Q: The target is a DUF7793 domain-containing protein from Oceanospirillaceae: MSIRDTDQLPKPITRLGDDGIVYHDLTDLSHLSVDLMRFLYGQRLRLTGKARRPVVMLAQHILTVDFEVQLFASHPQILESTEAVAIVGTSFMLRHLTSMFLSYHAPGYPVALFDEVGEAKEWVLGGVKSSIKPQA

The starting binder is an antibody Fv, numbered sequentially along each chain: VH: EVQLVQSGAEVKKPGSSVKVSCKASGGTFNNYDISWVRQAPGQGLEWMGVINPTNGFRDYAQKFQGRVTITADESTSTAYMELSSLRSEDTAVYYCARWDYYEGYYEKTYWGQGTLVTVSS VL: NFMLTQPHSVSESPGKTVTISCTRSSGDIRLNGVQWYQQRPGSAPTTVIYRNSNRPSGVPDRFSGSIDSSSNSASLTISGLKTEDEADYYCQSQDFFGVSWVFGGGTKLTVL

This is the structural model for those sequences.
């Protein structure tokens, strides 16, 4: 099998689905560092450039997150290239951190947490409206 | 096998501009980057900037911001680097380097043969 | 921003083994990967290792690359040294976003 078979690559991995969604697969990881967030964003840029894209983060086993991740996620470059982010995970910690992020950093793109991937996909494709007003 | 062929050596006066070309052959038109790297005589390698011709992404090293413009023409498989307001310190060999991406992971880097740009009065 | 630090020079006798280090000053070296380039005088660089440990076709298997996460460093190891291995060697990785390239300062290998 060639090196192009992404199923053989170590996670975390970023891919562009046939549905146009950027998937960040973190299912083998329990911790989300700011360095990992930078890496994931870089992988996305390689796949899609700065085009605004819906994003699904597969974070089912993430238990802890660096504090600095909130600052990174509100960076203007993320805002310019991101249509919406759905996070898939059931951890109480993940729920708490997402709530804090939305309250204190008010990213210019919608963010929501889901228990299941199907709900996340449906939301980023069909139900999201931009919170960012067009600039003058 | 990807091969990168660059334009020939140039001699330039201070204050002018130079535009170096880099033509790829043997590669695919899939997702890839073209980076430009220079090397002054007796010095190390210095990254200048990057373009991804397939999705339009580009970025420049802070040192060259405002003086460098990197472009590409996919129809001819050719990338270009233009450096303006030349100074004697810009005397260097300029390389293009291509690397193909697969799901965010890099493949082997391919290097052009280099283009000597000499800036002298 | 970060730096990649290499020794300025190394030397060793033919038939022996040399290791060239490359230490990343910040950010996890495992995430962005490390490339190694060989440059002979007057020539363009050529890739001897990419993505930490992968060897391109045509590069002898006496060239190997590795990562040590505890020291946040990469290493290029050349066994069975030959006089033709005398060259400058550069490590390279990317910034935190995986966009900008950063080169080490280069290591001059002398085979005595």
């Amino acid at each position: 099998m060639s090196i192009r078979d992404t199923d053989q690559l170590p996670k975390p991995i970023t891919r562009l689905g046939d549905d146009g969604i950027v998937y960040h697969d973190l299912t083998d990881l329990s911790h989300l560092s700011v360095d990992l967030m930078r890496f994931l964003y870089g992988q996305r840029l390689r796949l899609t450039g700065k085009a605004r894209r819906p994003v699904v983060m597969l974070a089912q086993h993430i238990l802890t997150v660096d504090f600095e991740v909130q600052l990174f996620a509100s960076h203007p470059q993320i805002l310019e290239s991101t249509e919406a982010v759905a996070i898939v995970g059931t951890s109480f910690m993940l729920r708490h951190l997402t709530s804090m992020f939305l309250s204190y950093h008010a990213p210019g793109y919608p963010v929501a947490l889901f228990d299941e991937v199907g709900e996340a996909k449906e939301w980023v494709l069909g139900g999201v409206k931009s919170s960012i007003k067009p600039q003058a | 096998e990807v091969q990168l062929v660059q334009s020939g050596a140039e001699v330039k006066k201070p204050g002018s501009s130079v535009k170096v070309s880099c033509k790829a052959s043997g590669g695919t038109f899939n997702n890839y980057d073209i980076s430009w790297v220079r090397q002054a005589p007796g010095q190390g390698l210095e990254w200048m900037g990057v373009i991804n011709p397939t999705n339009g992404f580009r970025d420049y090293a802070q040192k060259f911001q405002g003086r460098v413009t990197i472009t590409a023409d996919e129809s001819t498989s050719t990338a270009y680097m233009e450096l303006s307001s030349l100074r004697s310190e810009d005397t260097a060999v300029y390389y293009c380097a291509r690397w193909d991406y697969y799901e965010g992971y890099y493949e082997k880097t391919y290097w052009g043969q280099g283009t000597l740009v000499t800036v002298s009065s | 921003n970060f730096m990649l630090t290499q020794p300025h020079s190394v030397s060793e006798s033919p038939g022996k083994t040399v290791t060239i280090s490359c230490t990343r000053s910040s950010g996890d070296i495992r995430l962005n990967g490390v490339q190694w380039y060989q440059q002979r005088p007057g020539s363009a660089p050529t890739t001897v290792i990419y993505r930490n440990s992968n060897r391109p076709s045509g590069v002898p298997d006496r060239f190997s690359g590795s990562i040590d996460s505890s020291s946040n460093s990469a290493s290029l190891t050349i066994s069975g040294l030959k006089t033709e291995d005398e060259a400058d060697y550069y490590c390279q990785s990317q910034d935190f976003f995986g966009v900008s390239w950063v080169f080490g300062g280069g290591t001059k290998l002398t085979v005595l």

How does it sit on the target?

A: The model cannot place it reliably, so it has no contacts to trust. Everything said here about structures and binding outcomes is computed, not measured. Each step alters the template, meaning the best design so far.

Q: What comes of heavy-chain D33Q + light-chain G98W?

A: Predicted affinity is lower, so the starting design remains the template. The substitutions remove a negative charge from CDR-H1 and replace a flexible CDR-L3 glycine with a bulky ring. Neither design settles on the target, so contacts cannot explain the drop.

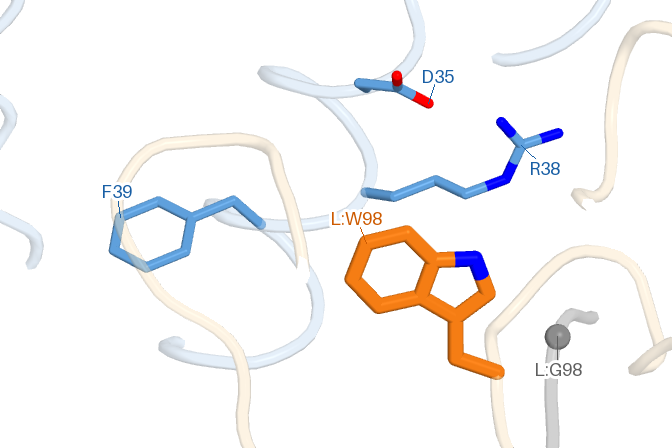
Light-chain G98W is overlaid near target Asp35, Arg38 and Phe39, with the old side chain gray, the new one orange and target residues blue. Only one of the repeated predictions is pictured each time, with dashes for its possible hydrogen bonds; the text counts only contacts that most of the models share.

Q: And heavy-chain N55Q + E103Y?

A: This pair is inferior by the score and is dropped. It lengthens an amide in CDR-H2 and trades a CDR-H3 acid for an aromatic ring, with the placement still uncertain.

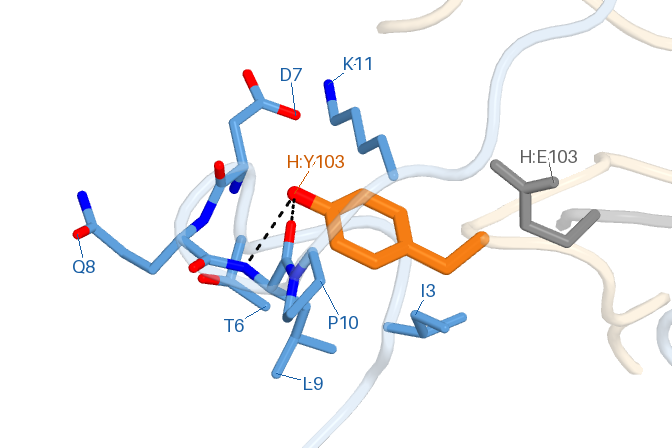
Heavy-chain E103Y is overlaid near target Ile3 and Thr6 through Lys11.

Q: What about heavy-chain E103K + Y105F?

A: The variant is less likely to bind, by the model. CDR-H3 has one charge reversed and loses a hydroxyl, and no dependable interface emerges.

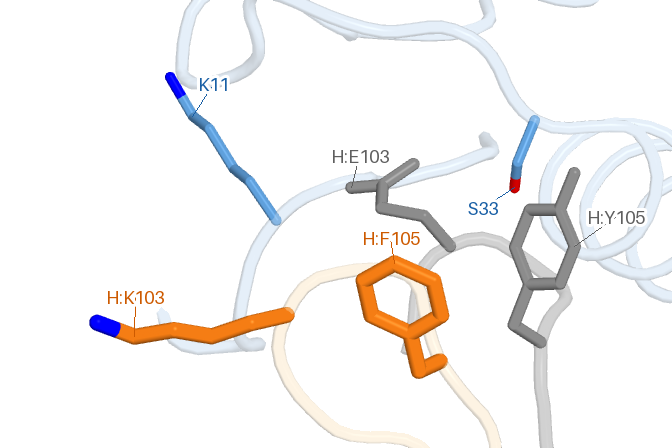
Heavy-chain E103K + Y105F is overlaid with target Lys11 and Ser33.

Q: How does heavy-chain D33F + G104T + Y106A fare?

A: It is inferior to the template by the score. CDR-H1 exchanges an acid for a hydrophobic ring, while CDR-H3 gains a branched side chain and loses an aromatic one. The structure is too uncertain to suggest a cause.

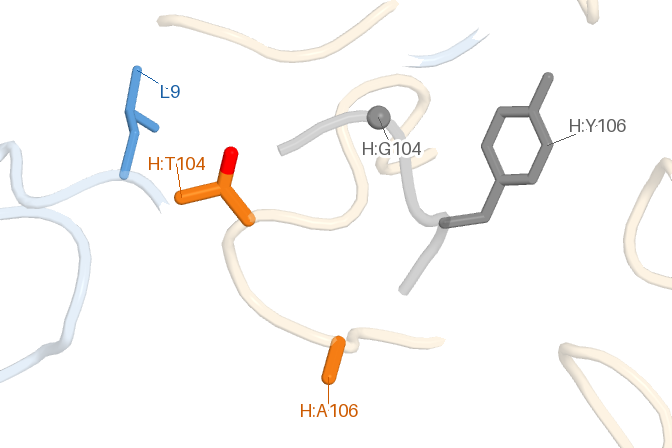
Heavy-chain G104T + Y106A is overlaid beside target Leu9.

Q: What does heavy-chain Y102W + light-chain Y50W do?

A: Predicted affinity comes out lower. Tyrosines in CDR-H3 and the light-chain framework both become the larger tryptophan, but neither can be assigned a partner on the target.

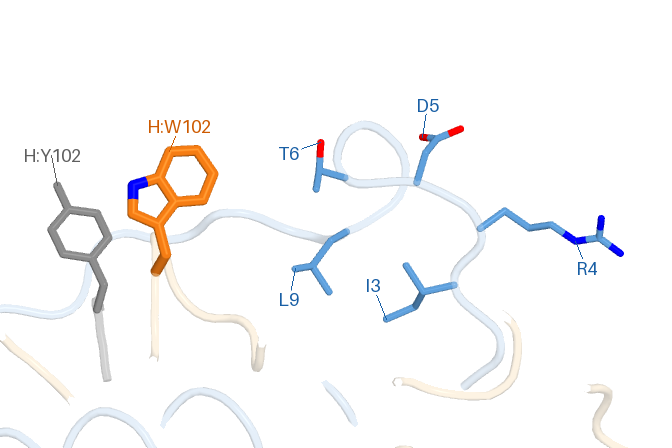
Heavy-chain Y102W appears with target Ile3 through Thr6 and Leu9.

Q: And heavy-chain G104K + light-chain L31I?

A: By the model, binding is less likely, and the starting design stays. CDR-H3 gains a positive charge and a CDR-L1 side chain changes its branching, again without a settled placement to interpret.

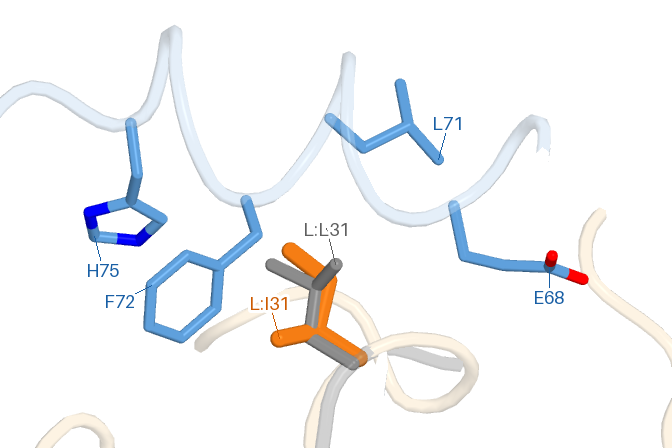
Light-chain L31I is overlaid near target Glu68, Leu71, Phe72 and His75.

Q: What happens with heavy-chain D33E + Y101L?

A: Predicted affinity is higher, and this becomes the template. The previously unplaced antibody now has a defined site. Heavy-chain Glu33 in CDR-H1 forms a salt bridge with target Arg46, and heavy-chain Leu101 in CDR-H3 rests against target Leu47 on the same helix. Glutamate's extra methylene may bring the charge within reach, and leucine plausibly suits its hydrophobic partner. The substitutions arrive together, so neither gets sole credit.

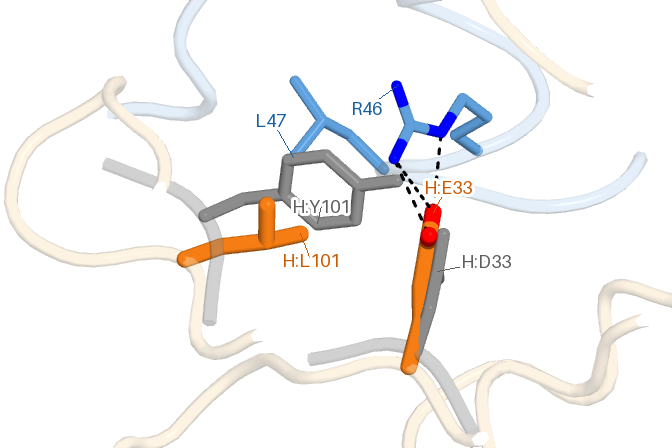
Heavy-chain D33E + Y101L is overlaid with target Arg46 and Leu47.

Q: On that template, what follows from heavy-chain G104D + light-chain R51K?

A: The result is inferior by the score and is set aside. In the template, heavy-chain Gly104 grazes target Thr14 and Arg15 on a strand, and light-chain Arg51 in CDR-L2 brushes target Leu9 and Pro10 on a loop. The variant loses its reliable placement. Such faint contacts explain little, though CDR-H3 may need glycine's flexibility.

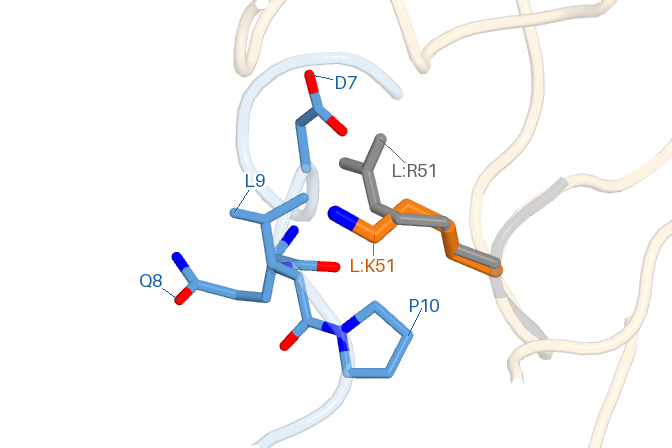
Light-chain R51K is overlaid near target Asp7 through Pro10.

Q: What about heavy-chain N55Q + Y105I?

A: This step lowers predicted affinity and is not kept. Heavy-chain Asn55 hydrogen-bonds to the backbone of target Arg46 and Leu47 and lies against Thr48 and Gly49, while heavy-chain Tyr105 leans on target Leu9. The variant sits differently, with its Gln55 against target Phe39 and its Ile105 only skimming target Ser33 and Asp35. The shorter amide may fit the helix end better, but losing the tyrosine could also matter.

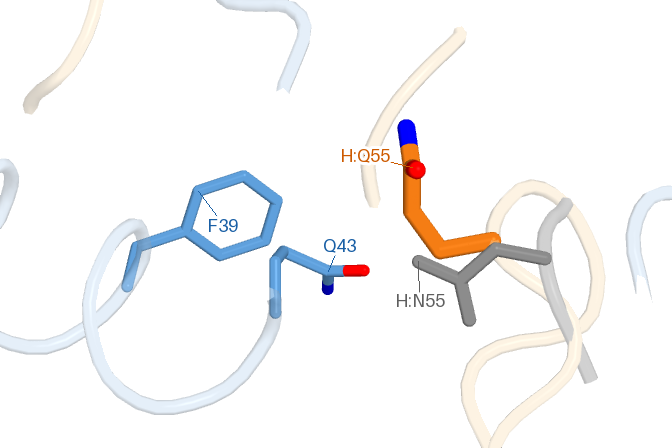
Heavy-chain N55Q is overlaid beside target Phe39 and Gln43.

Q: How does heavy-chain W99S + L101Y turn out?

A: It is far less likely to bind, by the model, so the template stands. Heavy-chain Trp99 has only a glancing contact with target Arg46, while heavy-chain Leu101 meets target Leu47. With both replaced, no trustworthy arrangement remains. Restoring tyrosine may spoil the leucine pairing, or the tryptophan may support the shape of CDR-H3.

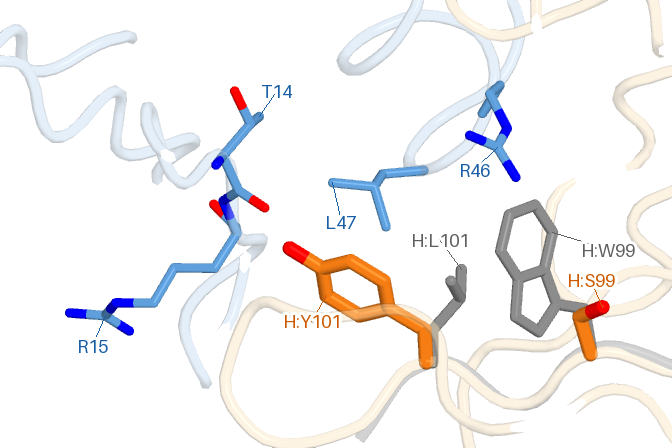
Heavy-chain W99S + L101Y is overlaid with target Thr14, Arg15, Arg46 and Leu47.

Q: And heavy-chain E103D + light-chain F97Y + V99I?

A: This design is superior by the score, and all three substitutions carry forward. In CDR-L3, light-chain Tyr97 keeps phenylalanine's contacts with target Arg38 and Tyr41 and its backbone hydrogen bond to target Gln43, and also reaches target Phe72. Light-chain Ile99 covers target Gly42 and Arg46, as valine does.

Heavy-chain Glu103 has no steady partner, whereas Asp103 lightly meets target Arg4, Pro12, Thr14 and Arg15. Heavy-chain Tyr105 also gains contact with target Lys11 and Pro12. Slightly larger CDR-L3 side chains may fill the helical surface better, though no substitution is isolated.

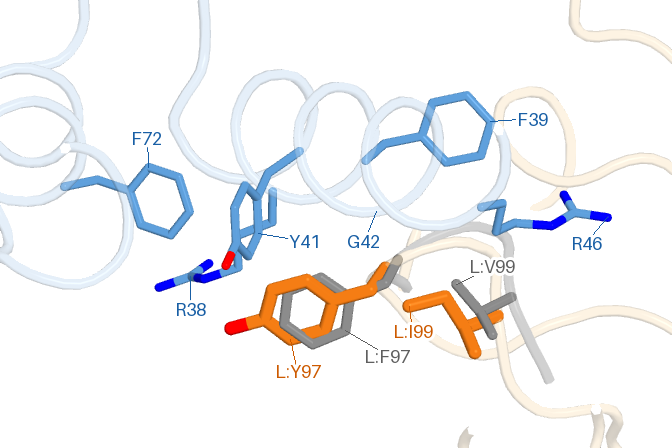
Light-chain F97Y + V99I appears with target Arg38, Phe39, Tyr41, Gly42, Arg46 and Phe72.

Q: What is the effect of light-chain R51K + F96D?

A: The model rates it more likely to bind, making it the template. Light-chain position 51 trades faint contacts with target Leu9 and Pro10 for one with Gln8. Light-chain Asp96, like the phenylalanine, only grazes target Asp35, Arg38 and Phe39. Elsewhere, light-chain Ser53 gains a hydrogen bond to target Gln8, and heavy-chain Tyr105 loses target Lys11.

The new bond may help, as may an acid near target Arg38. Since R51K is tolerated here, its earlier partner, heavy-chain G104D, looks the likelier cause of that drop, although the templates differ.

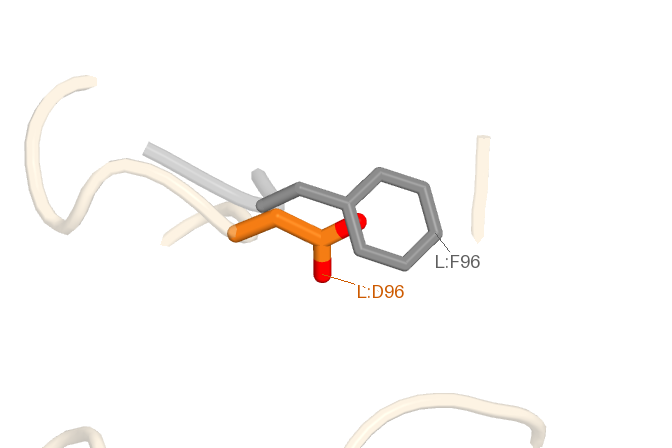
Light-chain F96D is shown with no target residue near enough to draw.

Q: What about heavy-chain N55F + light-chain Y97D?

A: Predicted affinity is far lower, and the pair is discarded. The antibody no longer has a dependable position. Phenylalanine cannot reproduce the side-chain hydrogen bonding of heavy-chain Asn55 at the backbone of target Arg46 and Leu47. Aspartate lacks the broad surface that light-chain Tyr97 lays against target Arg38, Tyr41 and Phe72. Either loss could be responsible.

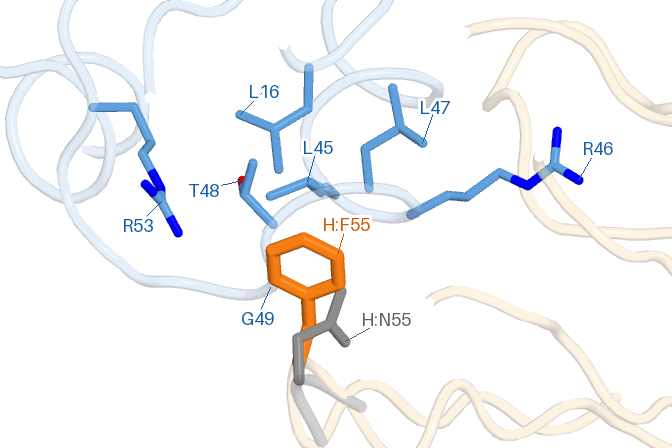
Heavy-chain N55F is overlaid near target Leu16, Leu45 through Gly49, and Arg53.

Q: How does heavy-chain N31F + light-chain I99S compare?

A: By the score it is far inferior, leaving the template unchanged. Heavy-chain Asn31 in CDR-H1 hydrogen-bonds to the backbone of target Leu47, and light-chain Ile99 sits against target Gly42 and Arg46. The variant cannot be placed with confidence. Removing the amide may cost a polar anchor, and serine may be too small to cover the surface at the target's glycine.

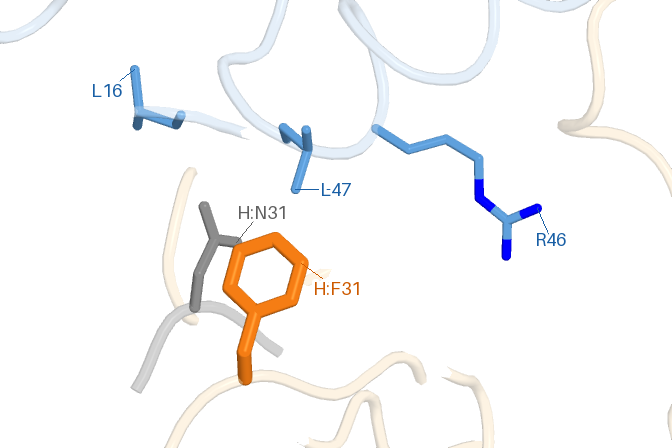
Heavy-chain N31F appears with target Leu16, Arg46 and Leu47.

Q: And heavy-chain D103Y + light-chain L31I + Y97M?

A: Predicted affinity is about the same, so the template is retained. The antibody shifts, and heavy-chain Tyr103 meets target Thr6 and Arg15, where this template's aspartate has no steady contact. Light-chain position 31 keeps target Asp35 but exchanges Leu36 for Phe39. Light-chain Met97 holds target Arg38, Tyr41 and the backbone bond to Gln43, while swapping Phe72 for Gly42.

Heavy-chain Leu101 also gains target Arg46, and light-chain Asp96 settles against target Arg38. The added contacts bring no net benefit, perhaps because gains and losses offset each other.

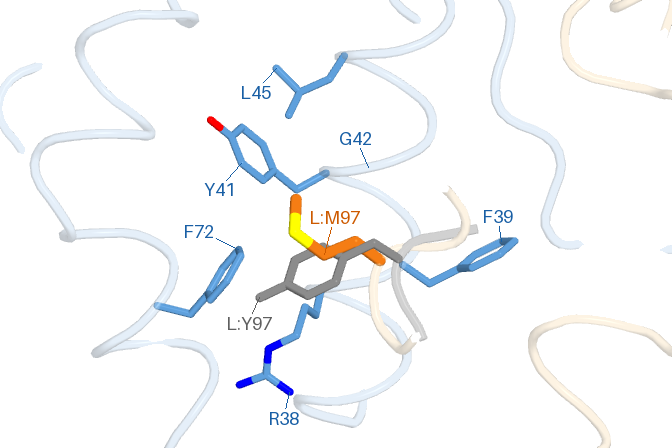
Light-chain Y97M appears with target Arg38, Phe39, Tyr41, Gly42, Leu45 and Phe72.

Q: What does heavy-chain T109V + light-chain N32P give?

A: It gives higher predicted affinity and becomes the template. Heavy-chain position 109 in CDR-H3 has no steady target contact as either residue. Light-chain Asn32 rests on target Phe39, which proline only brushes, while heavy-chain Leu101 gains contact with target Arg46. The substituted residues' own contacts do not explain the gain, though proline might stiffen CDR-L1 in a useful shape.

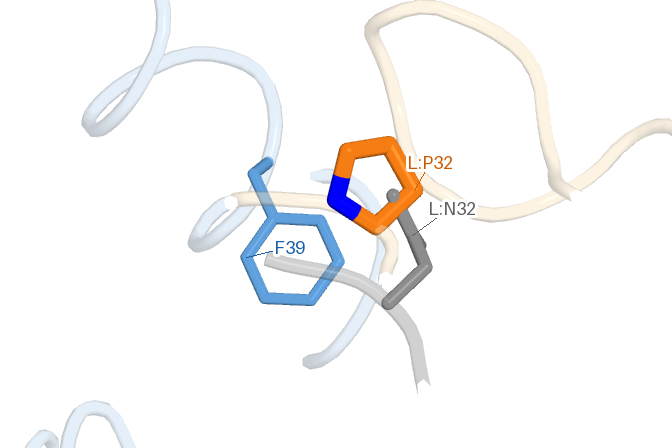
Light-chain N32P appears beside target Phe39.

Q: Which design is best overall?

A: This latest template, which is far superior to the start by the score and has a confidently predicted interface. It carries heavy-chain D33E + Y101L + E103D + T109V and light-chain N32P + R51K + F96D + F97Y + V99I.

Its sequence is: VH: EVQLVQSGAEVKKPGSSVKVSCKASGGTFNNYEISWVRQAPGQGLEWMGVINPTNGFRDYAQKFQGRVTITADESTSTAYMELSSLRSEDTAVYYCARWDLYDGYYEKVYWGQGTLVTVSS VL: NFMLTQPHSVSESPGKTVTISCTRSSGDIRLPGVQWYQQRPGSAPTTVIYKNSNRPSGVPDRFSGSIDSSSNSASLTISGLKTEDEADYYCQSQDDYGISWVFGGGTKLTVL

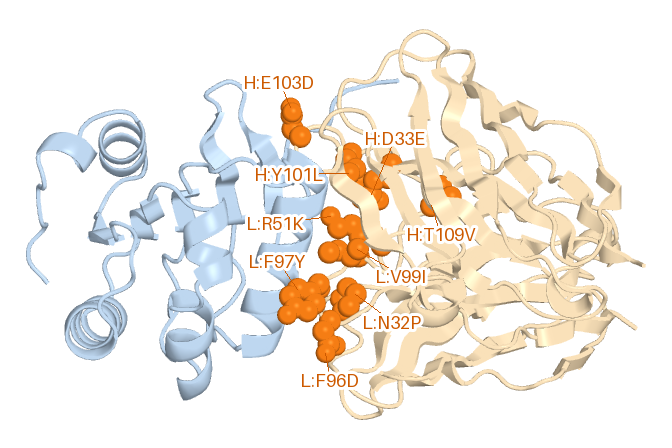
The whole final complex shows the target in pale blue and the binder in pale orange, with side chains that differ from the start as orange spheres.

Q: So what does this target want from a binder?

A: The predictions favor gripping the target helix from Asp35 to Thr48, especially around Arg46 and Leu47. On the heavy chain, that means a long acid at Glu33 for target Arg46, an aliphatic side chain at Leu101, and short amides at Asn31, Asn52 and Asn55 to bond with the target backbone. Heavy-chain Phe57 covers target Leu45 and Arg46. Near the target's N-terminus, heavy-chain Tyr105 lies against target Thr6 and Leu9, and heavy-chain Glu107 forms a salt bridge with target Arg4.

On the light chain, they favor a large uncharged residue such as Tyr97 against target Arg38, Tyr41 and Phe72. Light-chain Gly98 supplies backbone hydrogen bonds to target Gln43 and Arg46, while light-chain Ile99 and Leu31 lay hydrophobic side chains along the helix.

They disfavor designs that replace heavy-chain Asn31 or Asn55 with aromatic rings, put small polar residues at light-chain 97 or 99, or give up heavy-chain Trp99, Leu101 or Gly104, though each warning comes from combined substitutions. Heavy-chain Asp103 remains close to the like-charged target Asp18, so the best side chain there is unsettled.